# Side chains at the interface of a thioesterase minibinder

The target is an acyl-CoA thioesterase from Planctomycetota, or possibly one domain of it.

Target sequence: MPAIFLFPHAVADDEIDELGHVSNLAYLKWMQEAAVAHSTAQGWPLERYLHTGGGWVARSHWIEYLRPAFVDEQIVVQTWVANFKKITSLRKYRILRPADRTVLAVARTDWAYIGLKNRVPRRIPPELAESFEVVPEEREPGDDDFPDGLA

Starting binder sequence: MKRVVISAFFVFDKDNPEDIKELEKFIEDAKKEAEKKGYDIEIEVFPYSDPFFGELGLLIADYLKEEN

Computed backbone of the complex, before any changes:
């Protein structure tokens, strides 16, 4: 499966603020949904984490908002795993509007792998880390890099 | 008018002293970065429901830019 995951989303009415733009918190929701979808596609749905007894907690997110988005627009969350360390993983995102080839936001999340019952950091299981192809900085999407067939 | 140009989020367990220490460092670093870049900063804390860990805290640091 491709190392760079694409999560399409149509901007919904309930994601619009009173000024007619997509709310900043909607971007975070899309990022989380895309990360879950990517993990599921790689064979790690919620059920597998629960049976393993470990899981990811977001330690932090960082989002830079470049352009606004509007109701009914089609967007794509482009996301990939940038690294795995002993107990942490960095996930990066580009949030795109393919119709006009616009980057709406760039973002990242720092994840920590922890025991679900004792809340103590745990080493990332090798089988979990091996389920994702890490994308190092030199292979990350460039500024003009847009997925084929979306726009 | 001011608009948010960057949001930085930190998820923490208020009952975990190490999380509180990391939260304090996160806040300090965010304020320094905002000052260095010439942004205003607004910091708020909200409840955050985690599917695994229940009620946690979510700190949001919004970096703001003048639009005038």
């Amino acid at each position: 499966m491709p190392a760079i995951f694409l999560f399409p989303h149509a901007v919904a009415d309930d994601e619009i603020d009173e000024l007619g733009h997509v709310s900043n918190l909607a971007y975070l929701k899309w990022m989380q949904e895309a990360a879950v979808a990517h993990s599921t596609a790689q064979g790690w749905p919620l059920e597998r984490y629960l049976h393993t007894g470990g899981g990811w907690v977001a330690r932090s997110h960082w989002i830079e908002y470049l352009r606004p988005a509007f109701v009914d627009e089609q967007i794509v969350v482009q996301t990939w795993v940038a690294n795995f360390k002993k107990i942490t993983s960095l996930r990066k995102y580009r949030i795109l509007r393919p119709a006009d080839r616009t980057v709406l936001a760039v973002a990242r999340t720092d994840w920590a792998y922890i025991g679900l019952k004792n809340r103590v950091p745990r080493r990332i299981p090798p089988e979990l880390a091996e389920s994702f192809e890490v994308v190092p900085e030199e292979r990350e999407p460039g500024d003009d890099d847009f997925p084929d067939g979306l726009a | 008018m001011k608009r948010v140009v960057i949001s930085a989020f930190f998820v923490f367990d208020k009952d975990n002293p190490e999380d509180i220490k990391e939260l304090e460092k996160f806040i300090e670093d965010a304020k320094k970065e905002a000052e260095k870049k010439g942004y205003d900063i607004e910091i708020e804390v909200f409840p955050y429901s985690d599917p695994f860990f229940g009620e946690l805290g979510l700190l949001i640091a919004d970096y703001l830019k003048e639009e005038n």

Every structure and binding effect described here is computed, not measured.

## The first strand and its surroundings

The first mutant changes binder Phe9 to Asp and Tyr48 to Ile, and predicted affinity decreases sharply from that of the parent, the best design so far (here the starting sequence). Phe9, on strand 1, lies against target Leu25, Leu28, His61 and Ile63, while Tyr48, on strand 2, hydrogen-bonds to target Gln32. The mutant cannot be reliably placed on the target. A charge in this largely nonpolar patch is probably costly, but either mutation could be responsible.

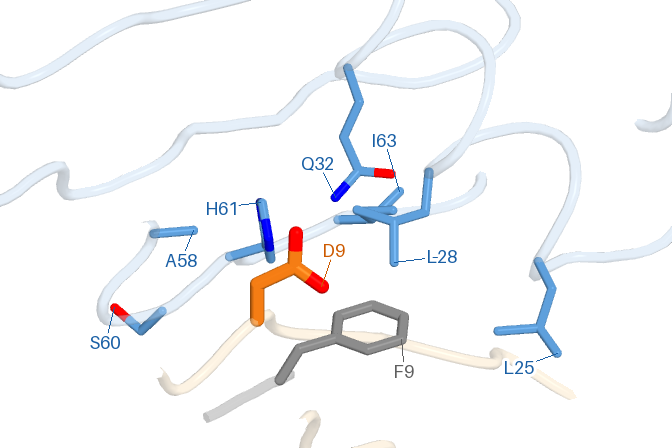
Phe9 to Asp, overlaid on the parent's pose, with the old side chain gray, the new one orange and target residues, including Leu25, Leu28, His61 and Ile63, blue. In every panel, a dashed line is a polar contact in that particular model; the description keeps to bonds found in a majority of the models.

Changing binder Glu22 to Gln has a strongly negative predicted effect. In the parent, this helix residue forms a salt bridge with target Arg59. Glutamine is similar in size but neutral, so the missing charge may explain why no convincing complex emerges.

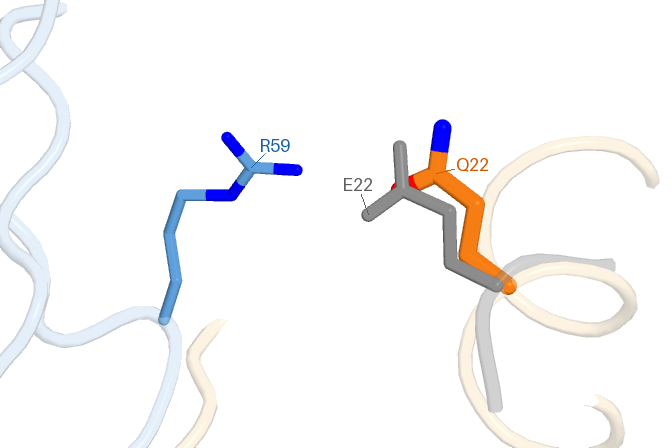
Glu22 to Gln, overlaid on the parent's pose beside target Arg59.

With binder Phe10 to Val, predicted affinity decreases greatly. Phe10, on strand 1, only grazes target Arg59 and Ser60, so its contacts do not explain the loss of a dependable pose. The ring may instead support the binder's own fold.

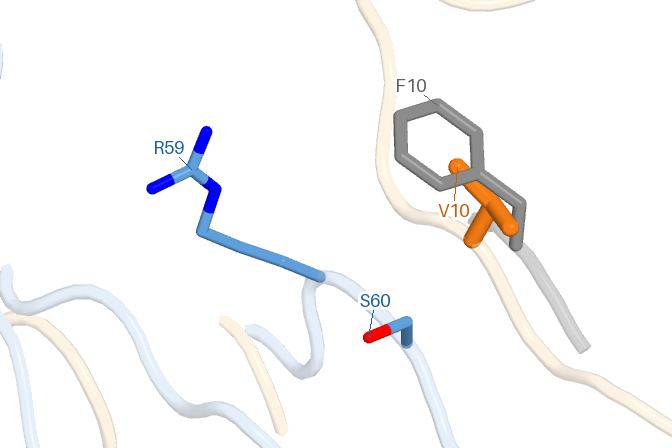
Phe10 to Val, overlaid near target Arg59 and Ser60.

The next mutant combines binder Phe9 to His with Phe53 to Tyr, and the predicted effect is strongly negative. Phe53, on strand 3, rests against target Val57, Ile114, Leu116 and Arg119. Both mutations keep a ring but add polarity at mostly hydrophobic sites, which may disfavor burial. The mutant's placement is uncertain, and the two effects cannot be separated.

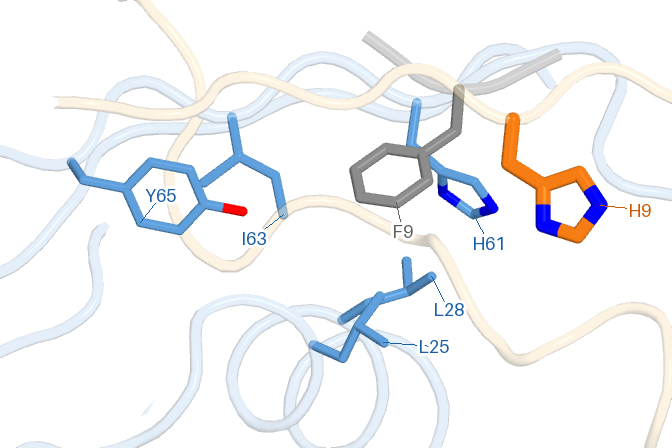
Phe9 to His, overlaid among target Leu25, Leu28, His61 and Ile63.

Predicted affinity decreases steeply on mutating binder Ser7 to Ala. On strand 1, Ser7 pairs its backbone with target Ile63, and both touches and hydrogen-bonds to target Tyr65. Alanine lacks only the hydroxyl yet yields no reliable complex, suggesting that this small polar group matters.

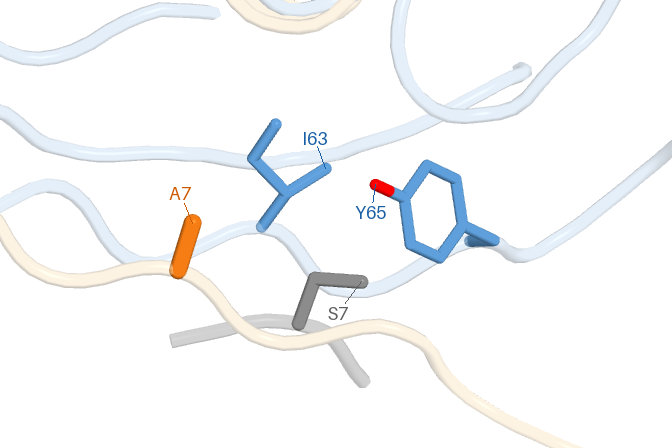
Ser7 to Ala, overlaid beside target Ile63 and Tyr65.

For binder Val11 to Glu, the predicted effect is large and negative. Val11 sits against target Ala58 and extends the strand pairing through a backbone hydrogen bond with target Arg59. No clear pose is found for the mutant. Despite the nearby arginine, partly burying a carboxylate probably costs more than it returns.

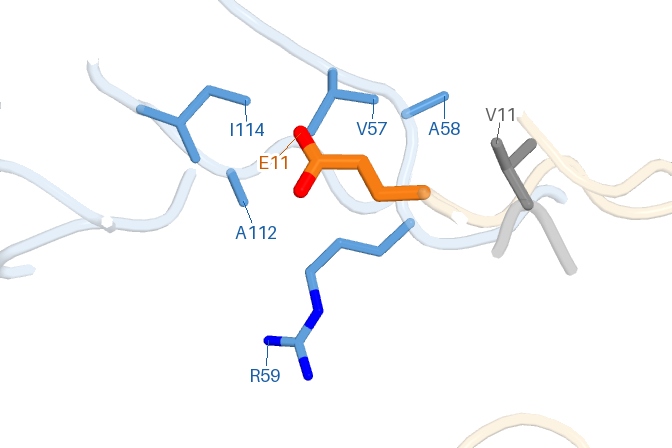
Val11 to Glu, overlaid near target Val57, Ala58, Arg59 and Ile114.

Mutating binder Glu55 to Pro greatly decreases predicted affinity. Glu55, on strand 3, has no lasting target contact, so no lost interaction accounts for the uncertain pose. Proline removes a backbone hydrogen-bond donor and may distort the strand that carries binder Phe53.

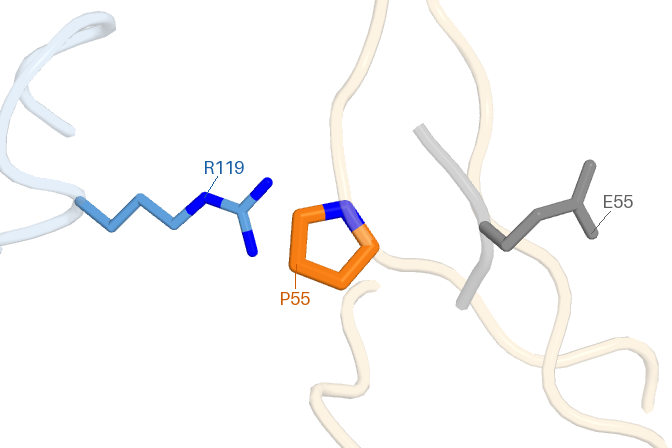
Glu55 to Pro, overlaid near target Arg119.

Together, binder Ser7 to Ile and Phe9 to His have a strongly negative predicted effect. The hydroxyl facing target Tyr65 is gone, and a polar ring replaces the one beside target Leu28 and Ile63. Either could explain the lack of a credible complex.

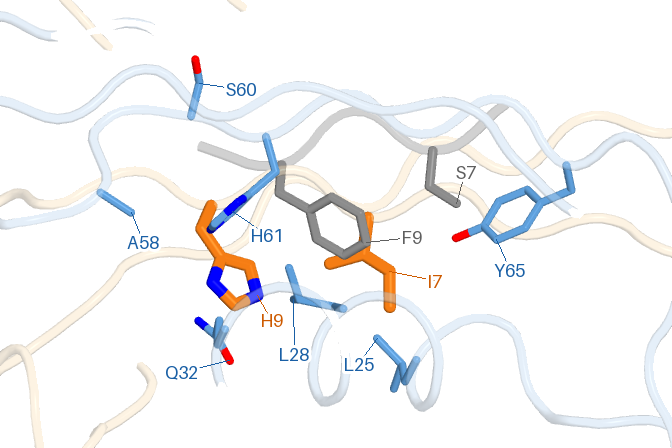
Ser7 to Ile and Phe9 to His, overlaid near target Leu25, Leu28, His61 and Tyr65.

## The second and third strands and the helix

With binder Ser49 to Lys, predicted affinity increases. Neither side chain holds a steady target contact from this strand 2 position. Elsewhere, binder Phe52, in a loop, gains packing against target Tyr49 and Gly55, and binder Ile60 against target Leu25. The benefit therefore seems indirect, perhaps a shift in how the nearby loop sits. This mutant becomes the parent.

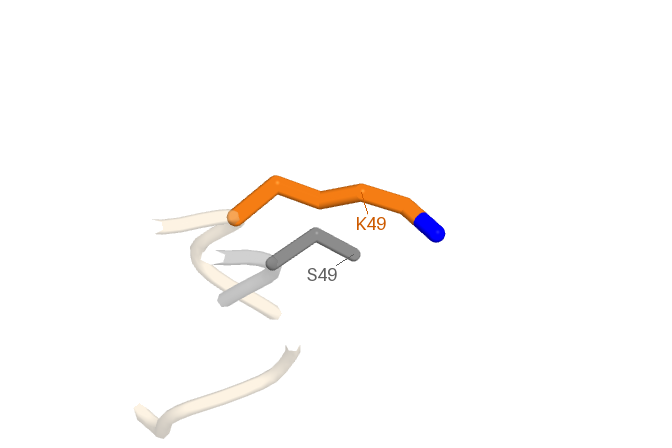
Ser49 to Lys, with no target residue near enough to draw.

Changing binder Glu33 to Val decreases predicted affinity substantially. Glu33 reaches from the helix to lie against target Trp62, whereas the mutant has no trustworthy pose. Valine is shorter and, being branched at its beta carbon, less suited to a helix. Either property may contribute.

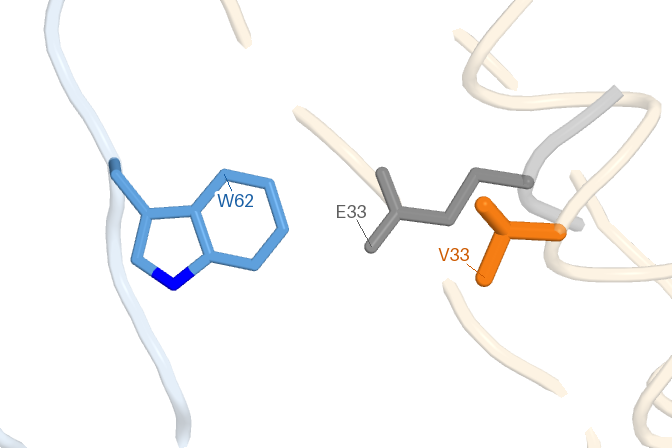
Glu33 to Val, overlaid beside target Trp62.

The predicted effect of binder Leu58 to Gly is strongly negative. Leu58, on strand 3, merely brushes target Leu25 and Leu28, too lightly to explain why the complex becomes uncertain. Glycine removes the side chain and frees the backbone, so it may loosen the binder's sheet.

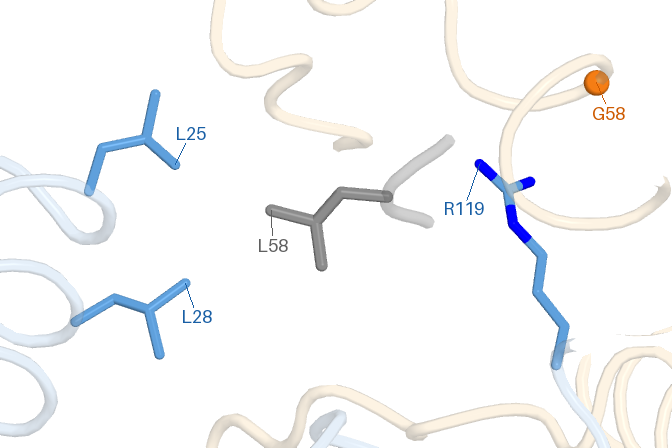
Leu58 to Gly, overlaid near target Leu25, Leu28 and Arg119.

## The paired strands and the adjoining hydrophobic patch

When binder Val4 to Pro accompanies Ser7 to Val, predicted affinity decreases sharply. Position 4 gives up its packing against target Tyr65 and only skims target Asn24. Val7 keeps the backbone pairing with target Ile63 and touches target Asn24 and Tyr65, but loses the hydrogen bonds that serine makes to both in this parent. The packing that arrived with binder Lys49 also disappears.

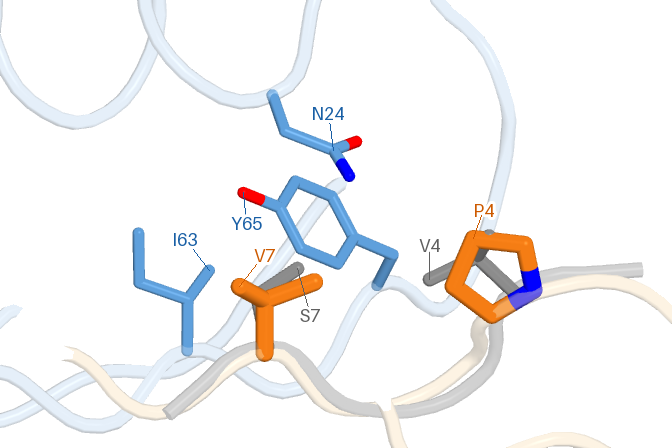
Val4 to Pro and Ser7 to Val, with target Asn24, Ile63 and Tyr65.

On its own, binder Val4 to Pro increases predicted affinity greatly. Proline touches target Tyr65 more lightly than valine does, so contacts do not explain the gain. Its ring may hold the start of strand 1 in a favorable shape. The comparison also points to Val7 as the harmful mutation in the previous pair. The new parent carries Pro4 and Lys49.

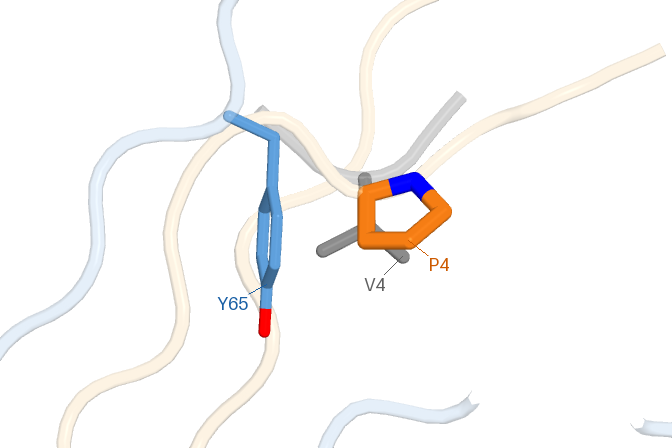
Val4 to Pro beside target Tyr65.

Binder Phe9 to Tyr with Phe10 to Ile has a large negative predicted effect. Tyr9 still meets target Leu28, His61 and Ile63, trading target Asn24 for Leu25, and Ile10 remains marginal to the interface. However, binder Asp19 loses a salt bridge with target Arg59, and binder Phe52 loses contact with target Tyr49 and Gly55. The added hydroxyl or the missing ring at position 10 may shift the whole binder.

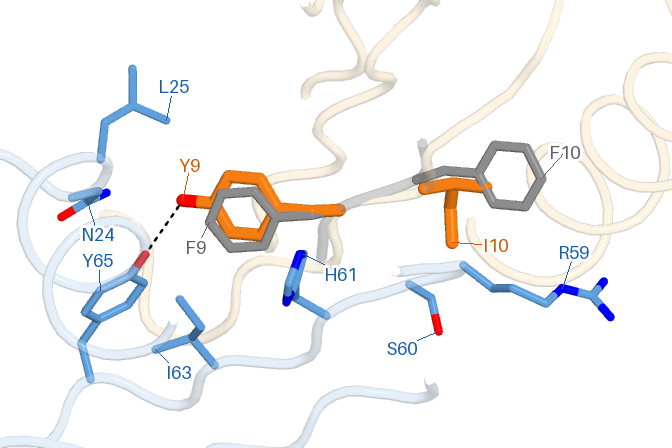
Phe9 to Tyr and Phe10 to Ile, with target Leu25, Arg59, Ser60, His61 and Ile63.

Combining binder Ser7 to Val with Ala8 to Leu decreases predicted affinity steeply. In the parent, Ser7 hydrogen-bonds to target Tyr65 and Ala8 tucks against target Trp62. Leucine may crowd the tryptophan, but losing the serine hydroxyl could be enough to leave this mutant without a reliable pose.

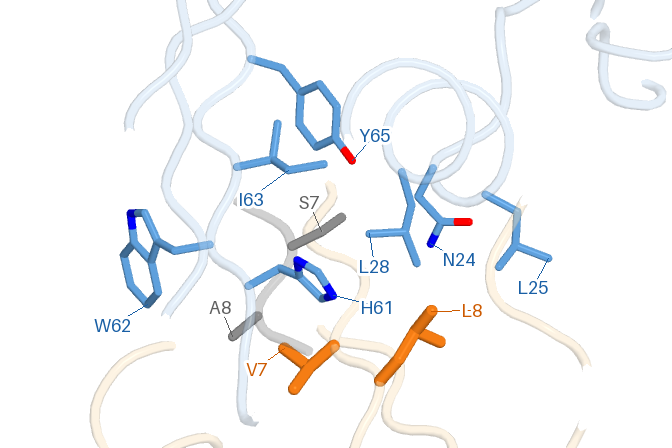
Ser7 to Val and Ala8 to Leu, overlaid near target Trp62, Ile63 and Tyr65.

For binder Phe9 to Met with Phe46 to Leu, the predicted effect is positive. Met9 keeps the packing against target Leu28 and His61 and the backbone bond to the latter, while losing target Asn24 and Ile63. Leu46, on strand 2, meets target Leu25 as the phenylalanine does. Binder Tyr48 gains a hydrogen bond to target His61, and binder Ile60 draws back from target Leu25. Slimmer nonpolar side chains may let the sheet settle better, though neither mutation is tested alone. Both pass into the parent.

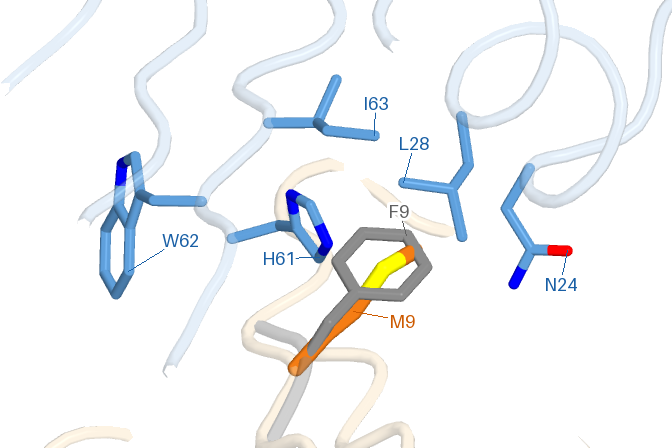
Phe9 to Met among target Asn24, Leu28, His61 and Ile63.

Predicted affinity is essentially unchanged by binder Ala8 to Pro. Proline lies against target Trp62 just as alanine does, and binder Met9 picks up contact with target Ile63. A compact side chain appears sufficient here, and the parent keeps Ala8.

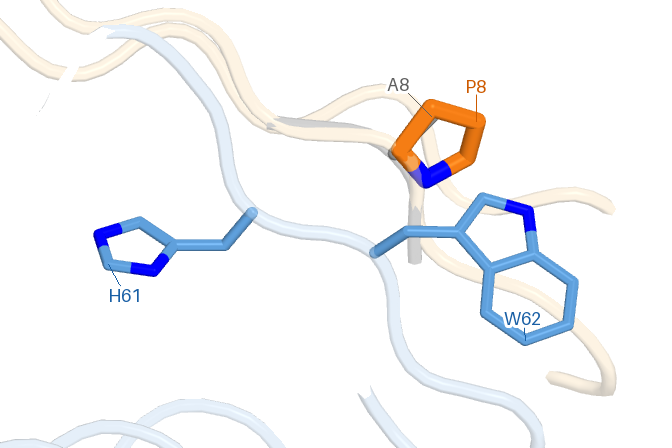
Ala8 to Pro beside target His61 and Trp62.

Changing binder Met9 to Thr and Asp50 to Met has a strongly negative predicted effect. Threonine is short and polar, and probably cannot replace methionine against target Leu28 and His61. Asp50, on strand 2, only skirts target Trp56 and Val57, but its replacement may share the blame for the poorly defined complex.

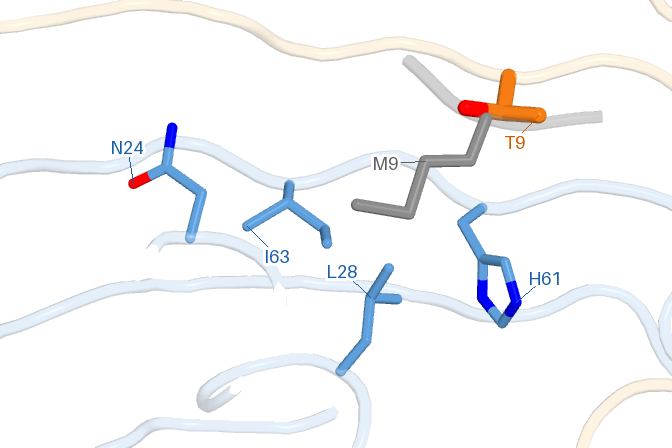
Met9 to Thr, with target Asn24, Leu28, His61 and Ile63.

With binder Asp50 to Val and Ile60 to Trp, predicted affinity decreases greatly. Both parent residues touch the target lightly, Ile60 from strand 3 beside target Asn24 and Leu25. The mutant has no dependable placement. Tryptophan may be too bulky, or Asp50 may help shape the adjoining binder loop.

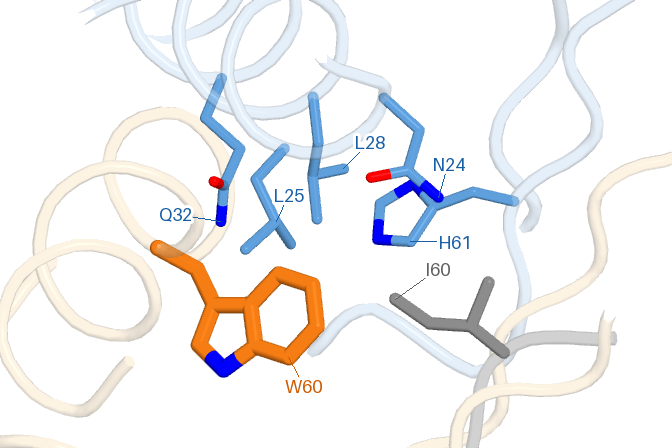
Ile60 to Trp, overlaid near target Asn24, Leu25 and Leu28.

## The interface as a whole

The best design carries Val4 to Pro, Phe9 to Met, Phe46 to Leu and Ser49 to Lys, and its predicted affinity is far above that of the starting binder.

Final binder sequence: MKRPVISAMFVFDKDNPEDIKELEKFIEDAKKEAEKKGYDIEIEVLPYKDPFFGELGLLIADYLKEEN

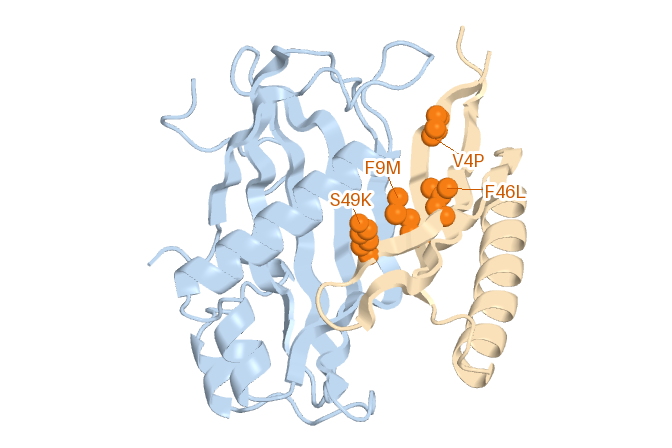
The final complex, with the target pale blue, the binder pale orange and side chains that differ from the start as orange spheres.

The predictions favor a binder strand whose positions 5, 7, 9 and 11 pair with the backbone of target Tyr65, Ile63, His61 and Arg59. Along it, they favor proline at 4, serine at 7 for its hydroxyl, a compact residue at 8 against target Trp62, phenylalanine at 10, and nonpolar side chains at 9 and 11.

Around that strand, binder Asp19 and Glu22 supply negative charge for target Arg59, and binder Glu33 reaches target Trp62. Binder Tyr48 hydrogen-bonds to target Gln32 and His61. Binder Leu46, Phe52 and Phe53 cover hydrophobic surface, including target Leu25, Leu50, Val57 and Leu116, while binder Lys49 appears to help indirectly.

The predictions disfavor removing the binder's hydroxyl at 7, neutralizing 22, charging 11 and, on the evidence of paired mutations only, placing polar groups at 9 or replacing Asp50. They also disfavor valine at 10 or 33, proline at 55 and glycine at 58, so even a position with little target contact is not necessarily free to change.